The target is an SGNH hydrolase-type esterase domain-containing protein from Actinomycetes.

Target sequence: MARRSTHTGINRLVVGLGVADVLAGISYARSRLALANILDTAASDHRECFVVGPPPLPEADPDATAQLSQAAEEVCLRRNVPYVDAFEPLRNHEQWTADVAAAGGMHPGQAGYGLLAWLVLHRGWYEWLGVERPEA

Starting binder sequence: MSREELEEKVYEFFVKNPSLRIQRPFRSLNADDPDWFGLLFMLSYELKKYHGIDNIPFTVVIYSGGEILEFSYEEMLEEAAKMIEES

Structure prediction before any mutation:
């Protein structure tokens, strides 16, 4: 069932994209329109967005996932919304691929989640939130 | 149990039991993309615990197949607690 949080005092939105549209055969043009609508609605409500794109998962066609990620990135760039590309860095990453396979193919395991977290944290997360980066 | 104890229990659940997050009964909660719910909860919890942010300043949207599921941190915690009880 779809659920919507009340709009009270929370002015930021993190959007997670996966491969569900690819698996359902939804064209990247429709997925792009849906993302644009989410971002435009957020902007009209004075909410700042941060978007994380679909990772490579073996059940989803990699060319279609790349097209989805590219379309999502273009939508975000035109709106000055931060976008984290999770597809290209991981598509040929040996640890990611092994971890997803060991978990059954629909999600990463612990190591793969660590790689996703690393991508998010290093692609503007702290800056977007206005939070100090941990000392390296 | 205290709020902090529940938060830690949920965090440890996602760290220790990633395969439980993929069961098909959780599909509607994660909108066919379970990768983001657990990850974004864990990142949110770490902001609270390790960066001193008491109120998470964002909601999370999981977009899947034309469905839009939006969660506050509190809503993610509530749904995760249900998953633990059902597991």

All the structures and binding outcomes that follow were computed, and none was measured.

## Tyr63Asn

We began on the binder's first strand. There Tyr63 paired its backbone with target Gly16, lay against target Leu17, Asp21, Ala34 and Ile38, and hydrogen-bonded to that aspartate. With Tyr63Asn, predicted binding was greatly reduced. No reliable bound arrangement emerged, probably because asparagine cannot fill the space of an aromatic ring.

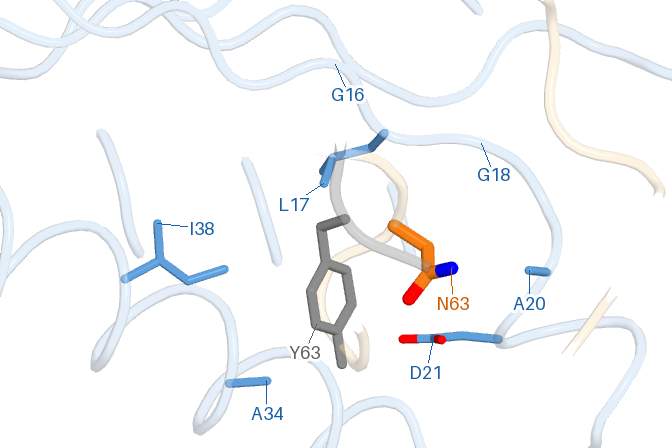
Tyr63Asn near target Leu17, Asp21 and Ile38, with the old side chain gray, the new one orange and target residues blue. The close-ups each come from a single predicted structure, whose polar contacts are dashed; only those that persist from model to model count as bonds in the text.

## Phe58Leu/Val61Leu

On the same strand, Phe58 nestled among target Arg12, Val14, Trp125, Trp128 and Leu129. Val61 touched target Leu13 and Val15 and paired its backbone with Val14 and Gly16. Predicted affinity was far lower, and the binder could not be placed with confidence. Shape may matter here as well as hydrophobicity, though either mutation could be responsible.

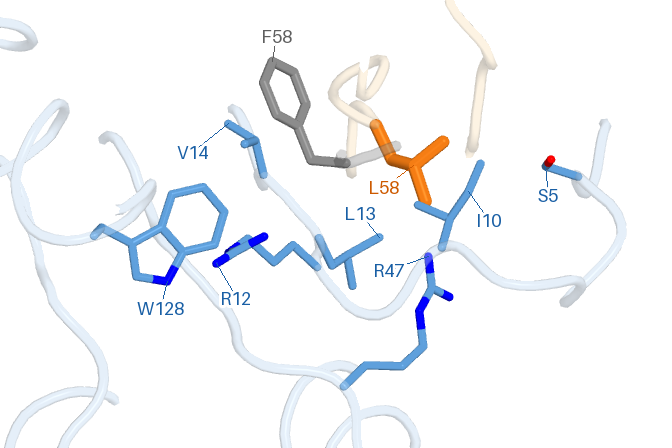
Phe58Leu, laid onto the earlier pose, near target Arg12, Val14 and Trp128.

## Thr59Glu/Leu69Ile

Binder Thr59 made backbone hydrogen bonds to target Arg12 and Val14, touched Ile10 and hydrogen-bonded to Arg47. Leu69, on the binder's second strand, only grazed target Arg3. Predicted binding was weaker. Glu59 kept the backbone pairing and formed a salt bridge with target Arg47, while Ile69 made no lasting contact. Packing against target Ile10, Tyr113, Trp125 and Val131 diminished, perhaps outweighing the new charge pair.

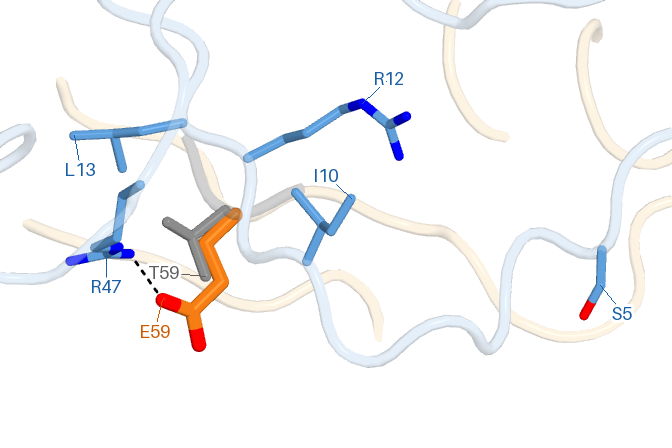
Thr59Glu near target Ile10, Arg12 and Arg47.

## Glu67Trp/Glu70Leu

Both mutations fell on the binder's second strand. Glu67 brushed target Ala2, while Glu70 touched target Ser5 and Leu13 and formed a salt bridge with Arg47. Predicted affinity fell sharply, and no dependable complex was found. Leucine cannot form that salt bridge, a plausible cause, although the tryptophan may have contributed.

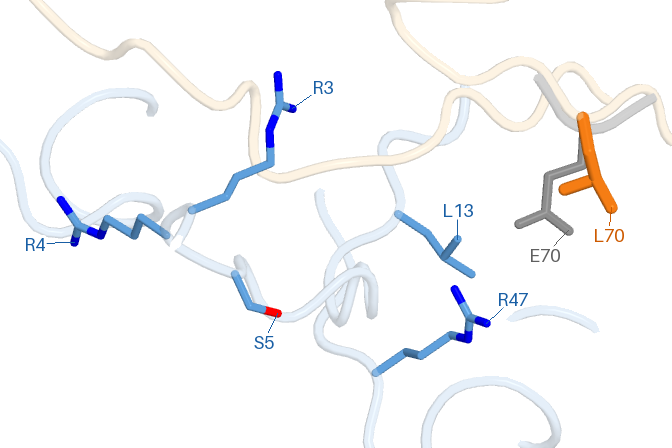
Glu70Leu near target Ser5, Leu13 and Arg47.

## Leu39Tyr

Leu39, in the binder's second helix, rested on target Tyr113, Leu116 and Ala117. Tyrosine here made predicted binding much weaker. The binder's position became uncertain, suggesting that the ring was too bulky for this meeting of helices.

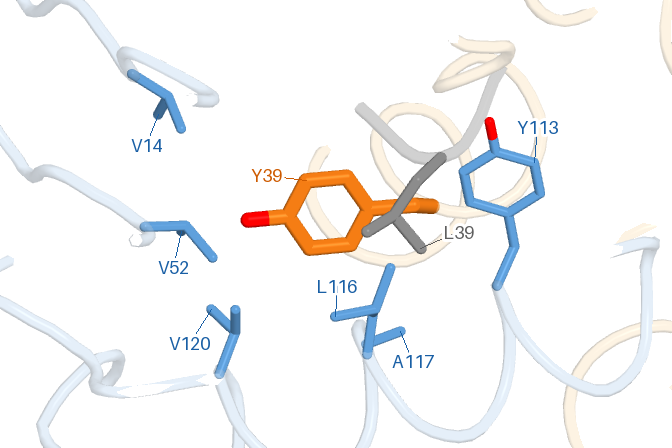
Leu39Tyr near target Tyr113, Leu116 and Ala117.

## Arg21Ala/Leu47Tyr

Arg21, in a binder loop, had no persistent partner, while Leu47 in the second helix lay against target Trp125 and Leu129. Predicted binding was reduced. Ala21 also stayed clear of the target, and Tyr47 exchanged target Trp125 for Val131. Binder Leu40, Ile53 and Phe58 lost contacts too, so the ring may have unsettled its neighbours, though it was not tested alone.

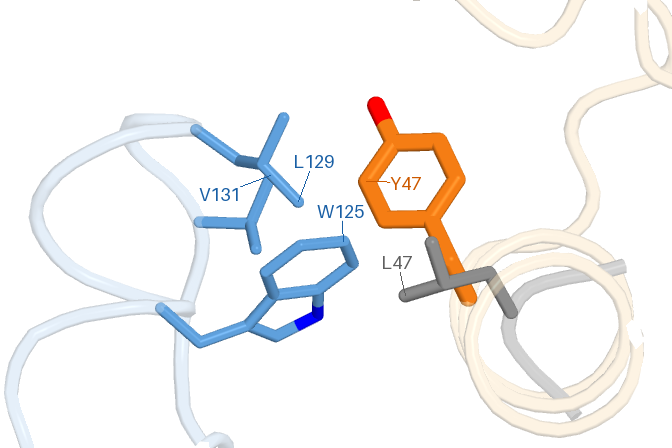
Leu47Tyr near target Trp125, Leu129 and Val131.

## Tyr63Lys

This design returned to binder Tyr63, which covered target Leu17, Ala34 and Ile38 and hydrogen-bonded to Asp21. Predicted affinity was far lower, with no trustworthy placement. Lysine could in principle pair with the aspartate, but like asparagine it lacks the broad ring this site appeared to need.

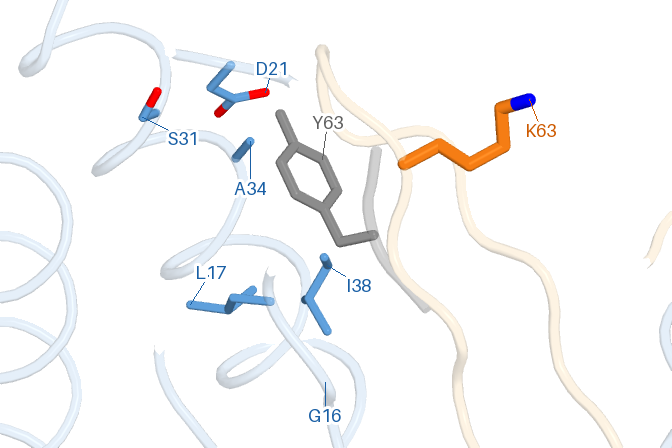
Tyr63Lys near target Leu17, Asp21 and Ile38.

## Pro57Asp

Pro57, in the loop before the binder's first strand, lightly touched target Ile10, Asn11, Arg12 and Leu129. Aspartate greatly reduced predicted binding. It gained a backbone hydrogen bond to target Arg12, but the binder shifted, and its Phe58, Thr59 and Tyr63 each lost some packing. Proline's rigidity may have helped to position the strand.

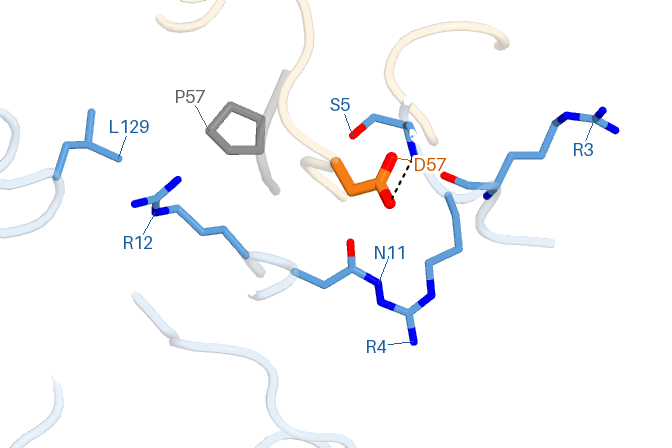
Pro57Asp near target Asn11, Arg12 and Leu129.

## Asp33Glu/Thr59Lys

Asp33, in a binder loop, touched target Gly18 and hydrogen-bonded to the backbone of Val19 and Ala20. Binder Thr59 paired with the target's strand and contacted its Ile10 and Arg47. Predicted binding was essentially unchanged, and the mutations were not kept. Glu33 retained the bond to target Ala20. Lys59 preserved the strand pairing despite sitting near the positive target Arg47, so the backbone may matter more than charge at this position.

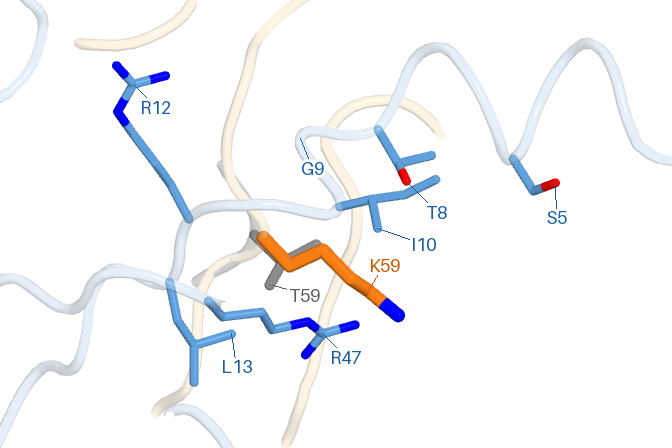
Thr59Lys near target Ile10, Arg12 and Arg47.

## Leu43His/His51Gln

In the binder's second helix, Leu43 sat against target Val120 and Leu121, and His51 against target Tyr126 and Pro134. Predicted affinity was lower. His43 left target Val120 and hydrogen-bonded to Tyr126, while Gln51 only skimmed Pro134. The binder moved, and its Trp36 lost contact with target Gly16 and a hydrogen bond to Leu17. A polar group at 43 may have pulled the helix out of place.

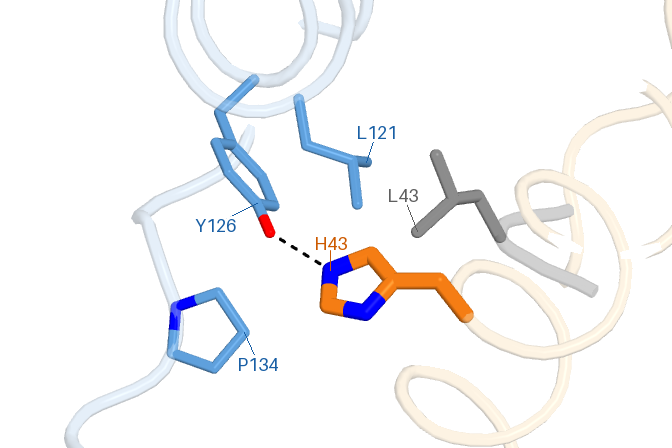
Leu43His near target Leu121 and Tyr126, with the old binder laid onto the new pose.

## Glu70Asn

Here binder Glu70, which touched target Ser5 and Leu13 and paired with Arg47, was changed alone. Predicted binding was much weaker. The shorter, neutral asparagine hardly reached target Leu13 or Arg47, supporting the idea that the salt bridge mattered.

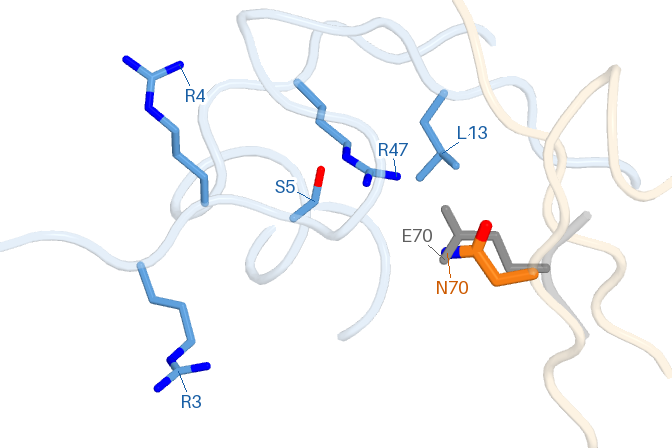
Glu70Asn near target Ser5, Leu13 and Arg47.

## Val15Glu

Val15, in the binder's first helix, made only glancing contact with target Gln110. Predicted affinity dropped. Glu15 found no regular partner. Elsewhere, contacts formed with target Gly114, Tyr126 and Pro134 and were lost with Gly109, Leu17 and Tyr113. The contacts offered no clear explanation.

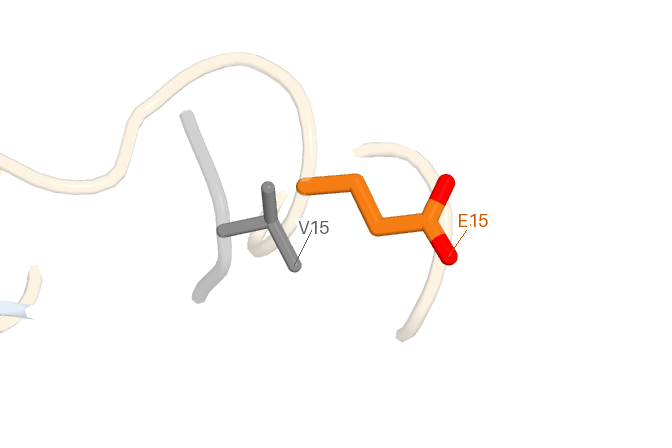
Val15Glu, with the old binder laid onto the new pose and no target residue close enough to draw.

## Leu47Phe/Ser64Ile

Binder Leu47 touched target Trp125 and Leu129, and Ser64, on the first strand, grazed target Ala20 and Asp21. Predicted binding was greatly reduced. Phe47 kept only target Leu129, and Ile64 had no stable contact. As with tyrosine at 47, target Trp125 was lost and binder Ile53 left target Val131. Rings may fit poorly here, although both came with a second mutation.

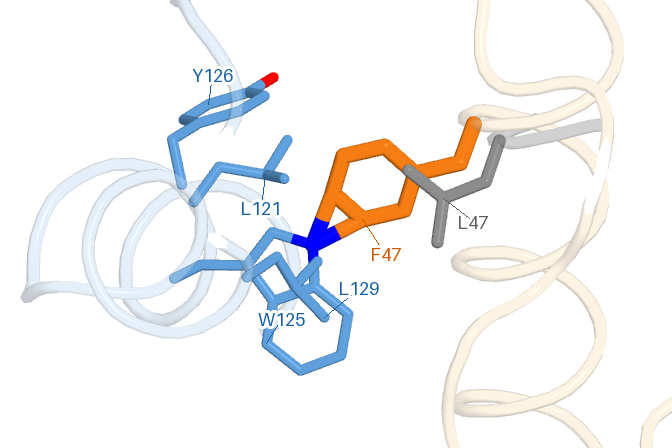
Leu47Phe near target Trp125 and Leu129.

## Thr59Ala/Glu70Trp

Both original binder residues engaged target Arg47, Thr59 through a hydrogen bond and Glu70 through a salt bridge. Predicted affinity was much lower. Ala59 lost the strand pairing and scarcely touched target Val14, while Trp70 contacted only target Leu13. Losing the acid at 70 could be enough to explain this, leaving alanine's share unclear.

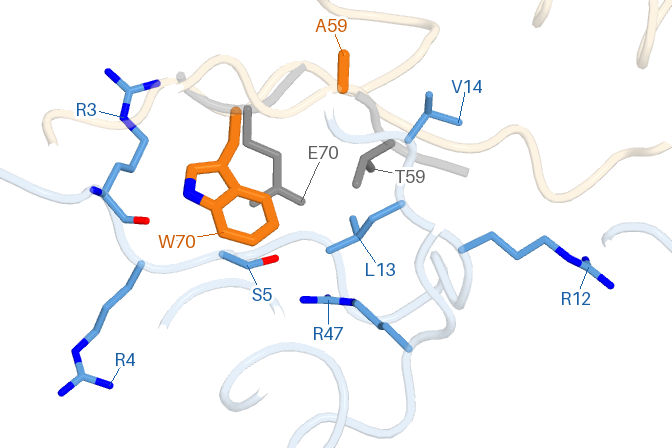
Thr59Ala/Glu70Trp near target Leu13, Val14 and Arg47.

## Phe58Glu

Binder Phe58 occupied the pocket lined by target Arg12, Val14, Trp125, Trp128 and Leu129. With glutamate, predicted binding was far weaker, and no convincing complex formed. Burying a charge is costly, and the earlier leucine design also hinted that this pocket preferred a ring.

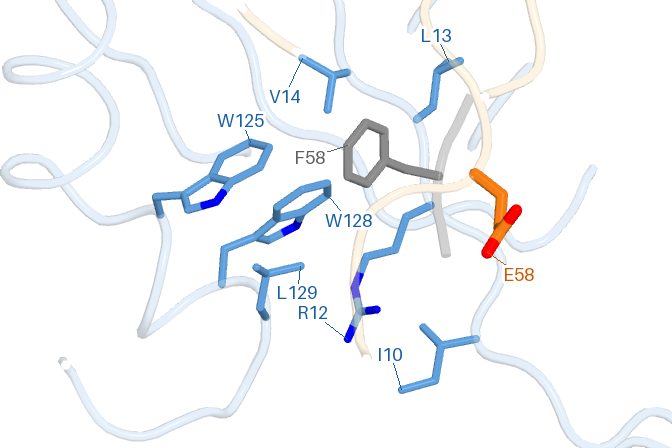
Phe58Glu near target Val14, Trp125, Trp128 and Leu129.

## Leu43Glu

This time binder Leu43, against target Val120 and Leu121, was mutated alone. Predicted binding was reduced. Like histidine, glutamate gave up target Val120 and hydrogen-bonded to Tyr126. The binder again shifted, losing contacts with target Gly16, Gly18 and Gly109. A nonpolar side chain seemed to seat this helix better.

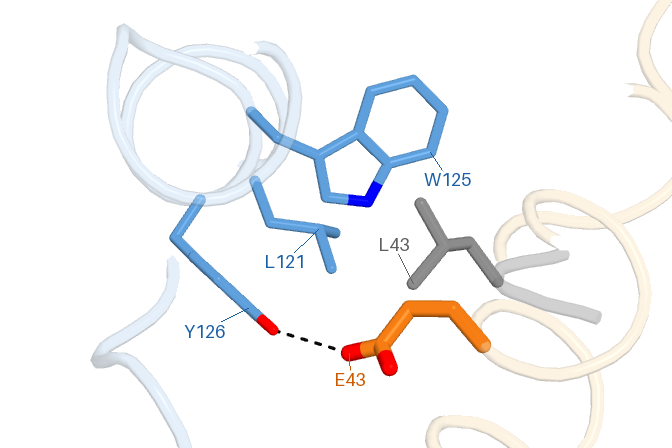
Leu43Glu near target Leu121, Trp125 and Tyr126, with the old binder laid onto the new pose.

## Gly38Arg

Gly38, in the binder's second helix, made no sustained contact with the target. Predicted binding was improved, and this became the best design so far. Arg38 lay against target Tyr113, taking over that contact from binder Leu39. Arginine can stack on aromatic rings and favors helices more than glycine does, and either property may have helped. Binder Asp32 also now touched target Leu23, close to the like-charged target Glu59.

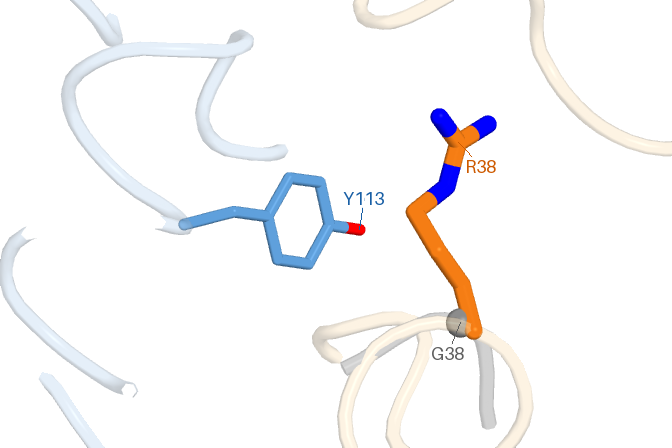
Gly38Arg beside target Tyr113.

## Asp32Arg/His51Asn

With Arg38 in place, this design changed that loop aspartate beside target Leu23 and Glu59, along with binder His51, which touched target Tyr126 and Pro134. Predicted affinity was higher, and both mutations were carried forward. Arg32 kept target Leu23 and formed a salt bridge with Glu59. Asn51 kept target Pro134 and hydrogen-bonded to the backbone of Glu132. Turning repulsion into attraction was a likely benefit, but the two mutations were not tested separately.

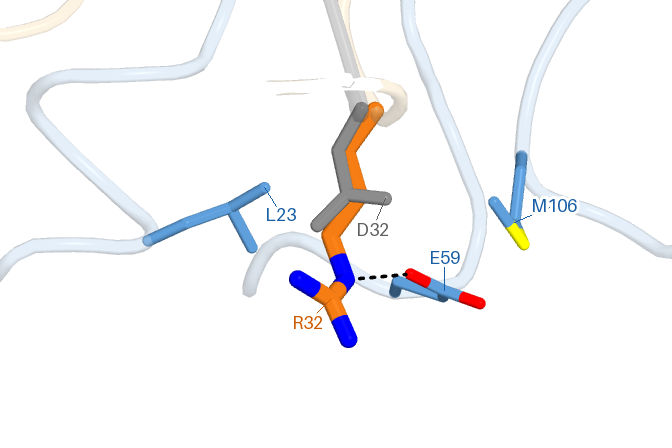
Asp32Arg near target Leu23 and Glu59.

## Asp33Gln/Ile62Tyr

In the best design so far, Asp33 lay against target Gly18, Val19 and Ala20, hydrogen-bonding to the backbone of Val19 and Ala20. Binder Ile62, on the first strand, just brushed target Gly16. Predicted binding was much weaker. Gln33 lost those bonds, Tyr62 added no firm contact, and binder Tyr63 lost its hydrogen bonds to target Gly16 and Asp21. Since glutamate had been tolerated at 33, negative charge may matter there, but the new tyrosine could also have disturbed the strand.

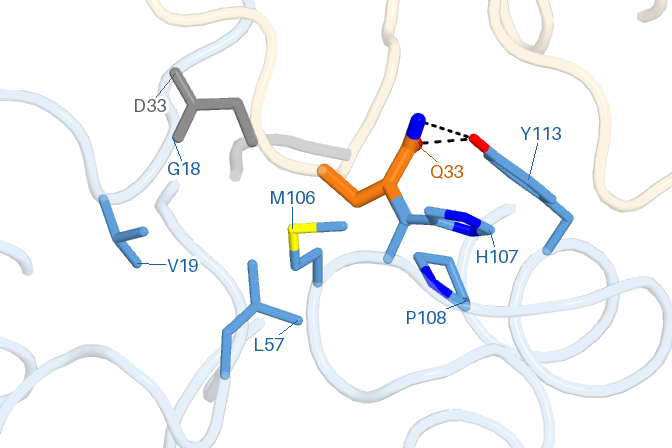
Asp33Gln near target Gly18, Val19 and Met106.

## The resulting binder

The best design overall carried Asp32Arg/Gly38Arg/His51Asn. Its predicted binding was far stronger than that of the starting binder, and its interface was modelled with confidence.

Final binder sequence: MSREELEEKVYEFFVKNPSLRIQRPFRSLNARDPDWFRLLFMLSYELKKYNGIDNIPFTVVIYSGGEILEFSYEEMLEEAAKMIEES

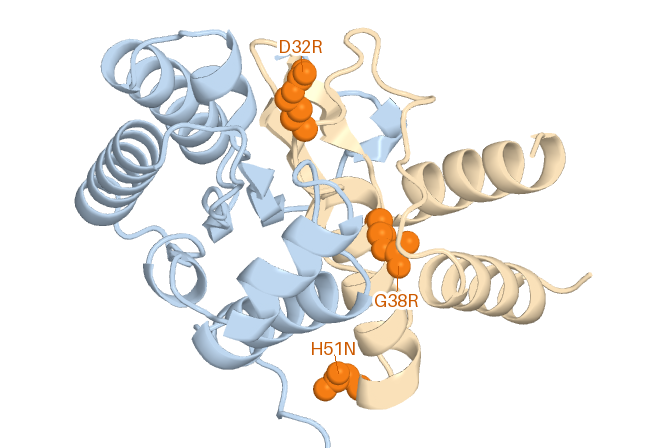
The final complex, with the target pale blue, the binder pale orange and the mutated side chains as orange spheres.

## What the target wants

The predictions favored a binder strand paired with the target from Arg12 to Gly16, through the backbone of positions 57, 59, 61 and 63. They favored proline leading into that strand, phenylalanine at 58 beside target Trp125 and Trp128, and tyrosine at 63 reaching target Asp21. Position 70 did best with glutamate facing target Arg47.

Along the binder's second helix, the favored design had leucines at 39, 43 and 47 against the target's nonpolar helical surface, with Trp36, never varied, beside target Leu17 and Val52. Around that core, the predictions favored arginine at 38 on target Tyr113, an acid at 33 against the target backbone and, as a pair, arginine at 32 facing target Glu59 and asparagine at 51 near target Glu132.

They argued against rings at 39 and probably 47, polar groups at 43, glutamate at 15, and giving up the rings at 58 and 63 or the charge at 70. A new hydrogen bond or salt bridge tended not to improve predicted binding when it came at the cost of that nonpolar packing.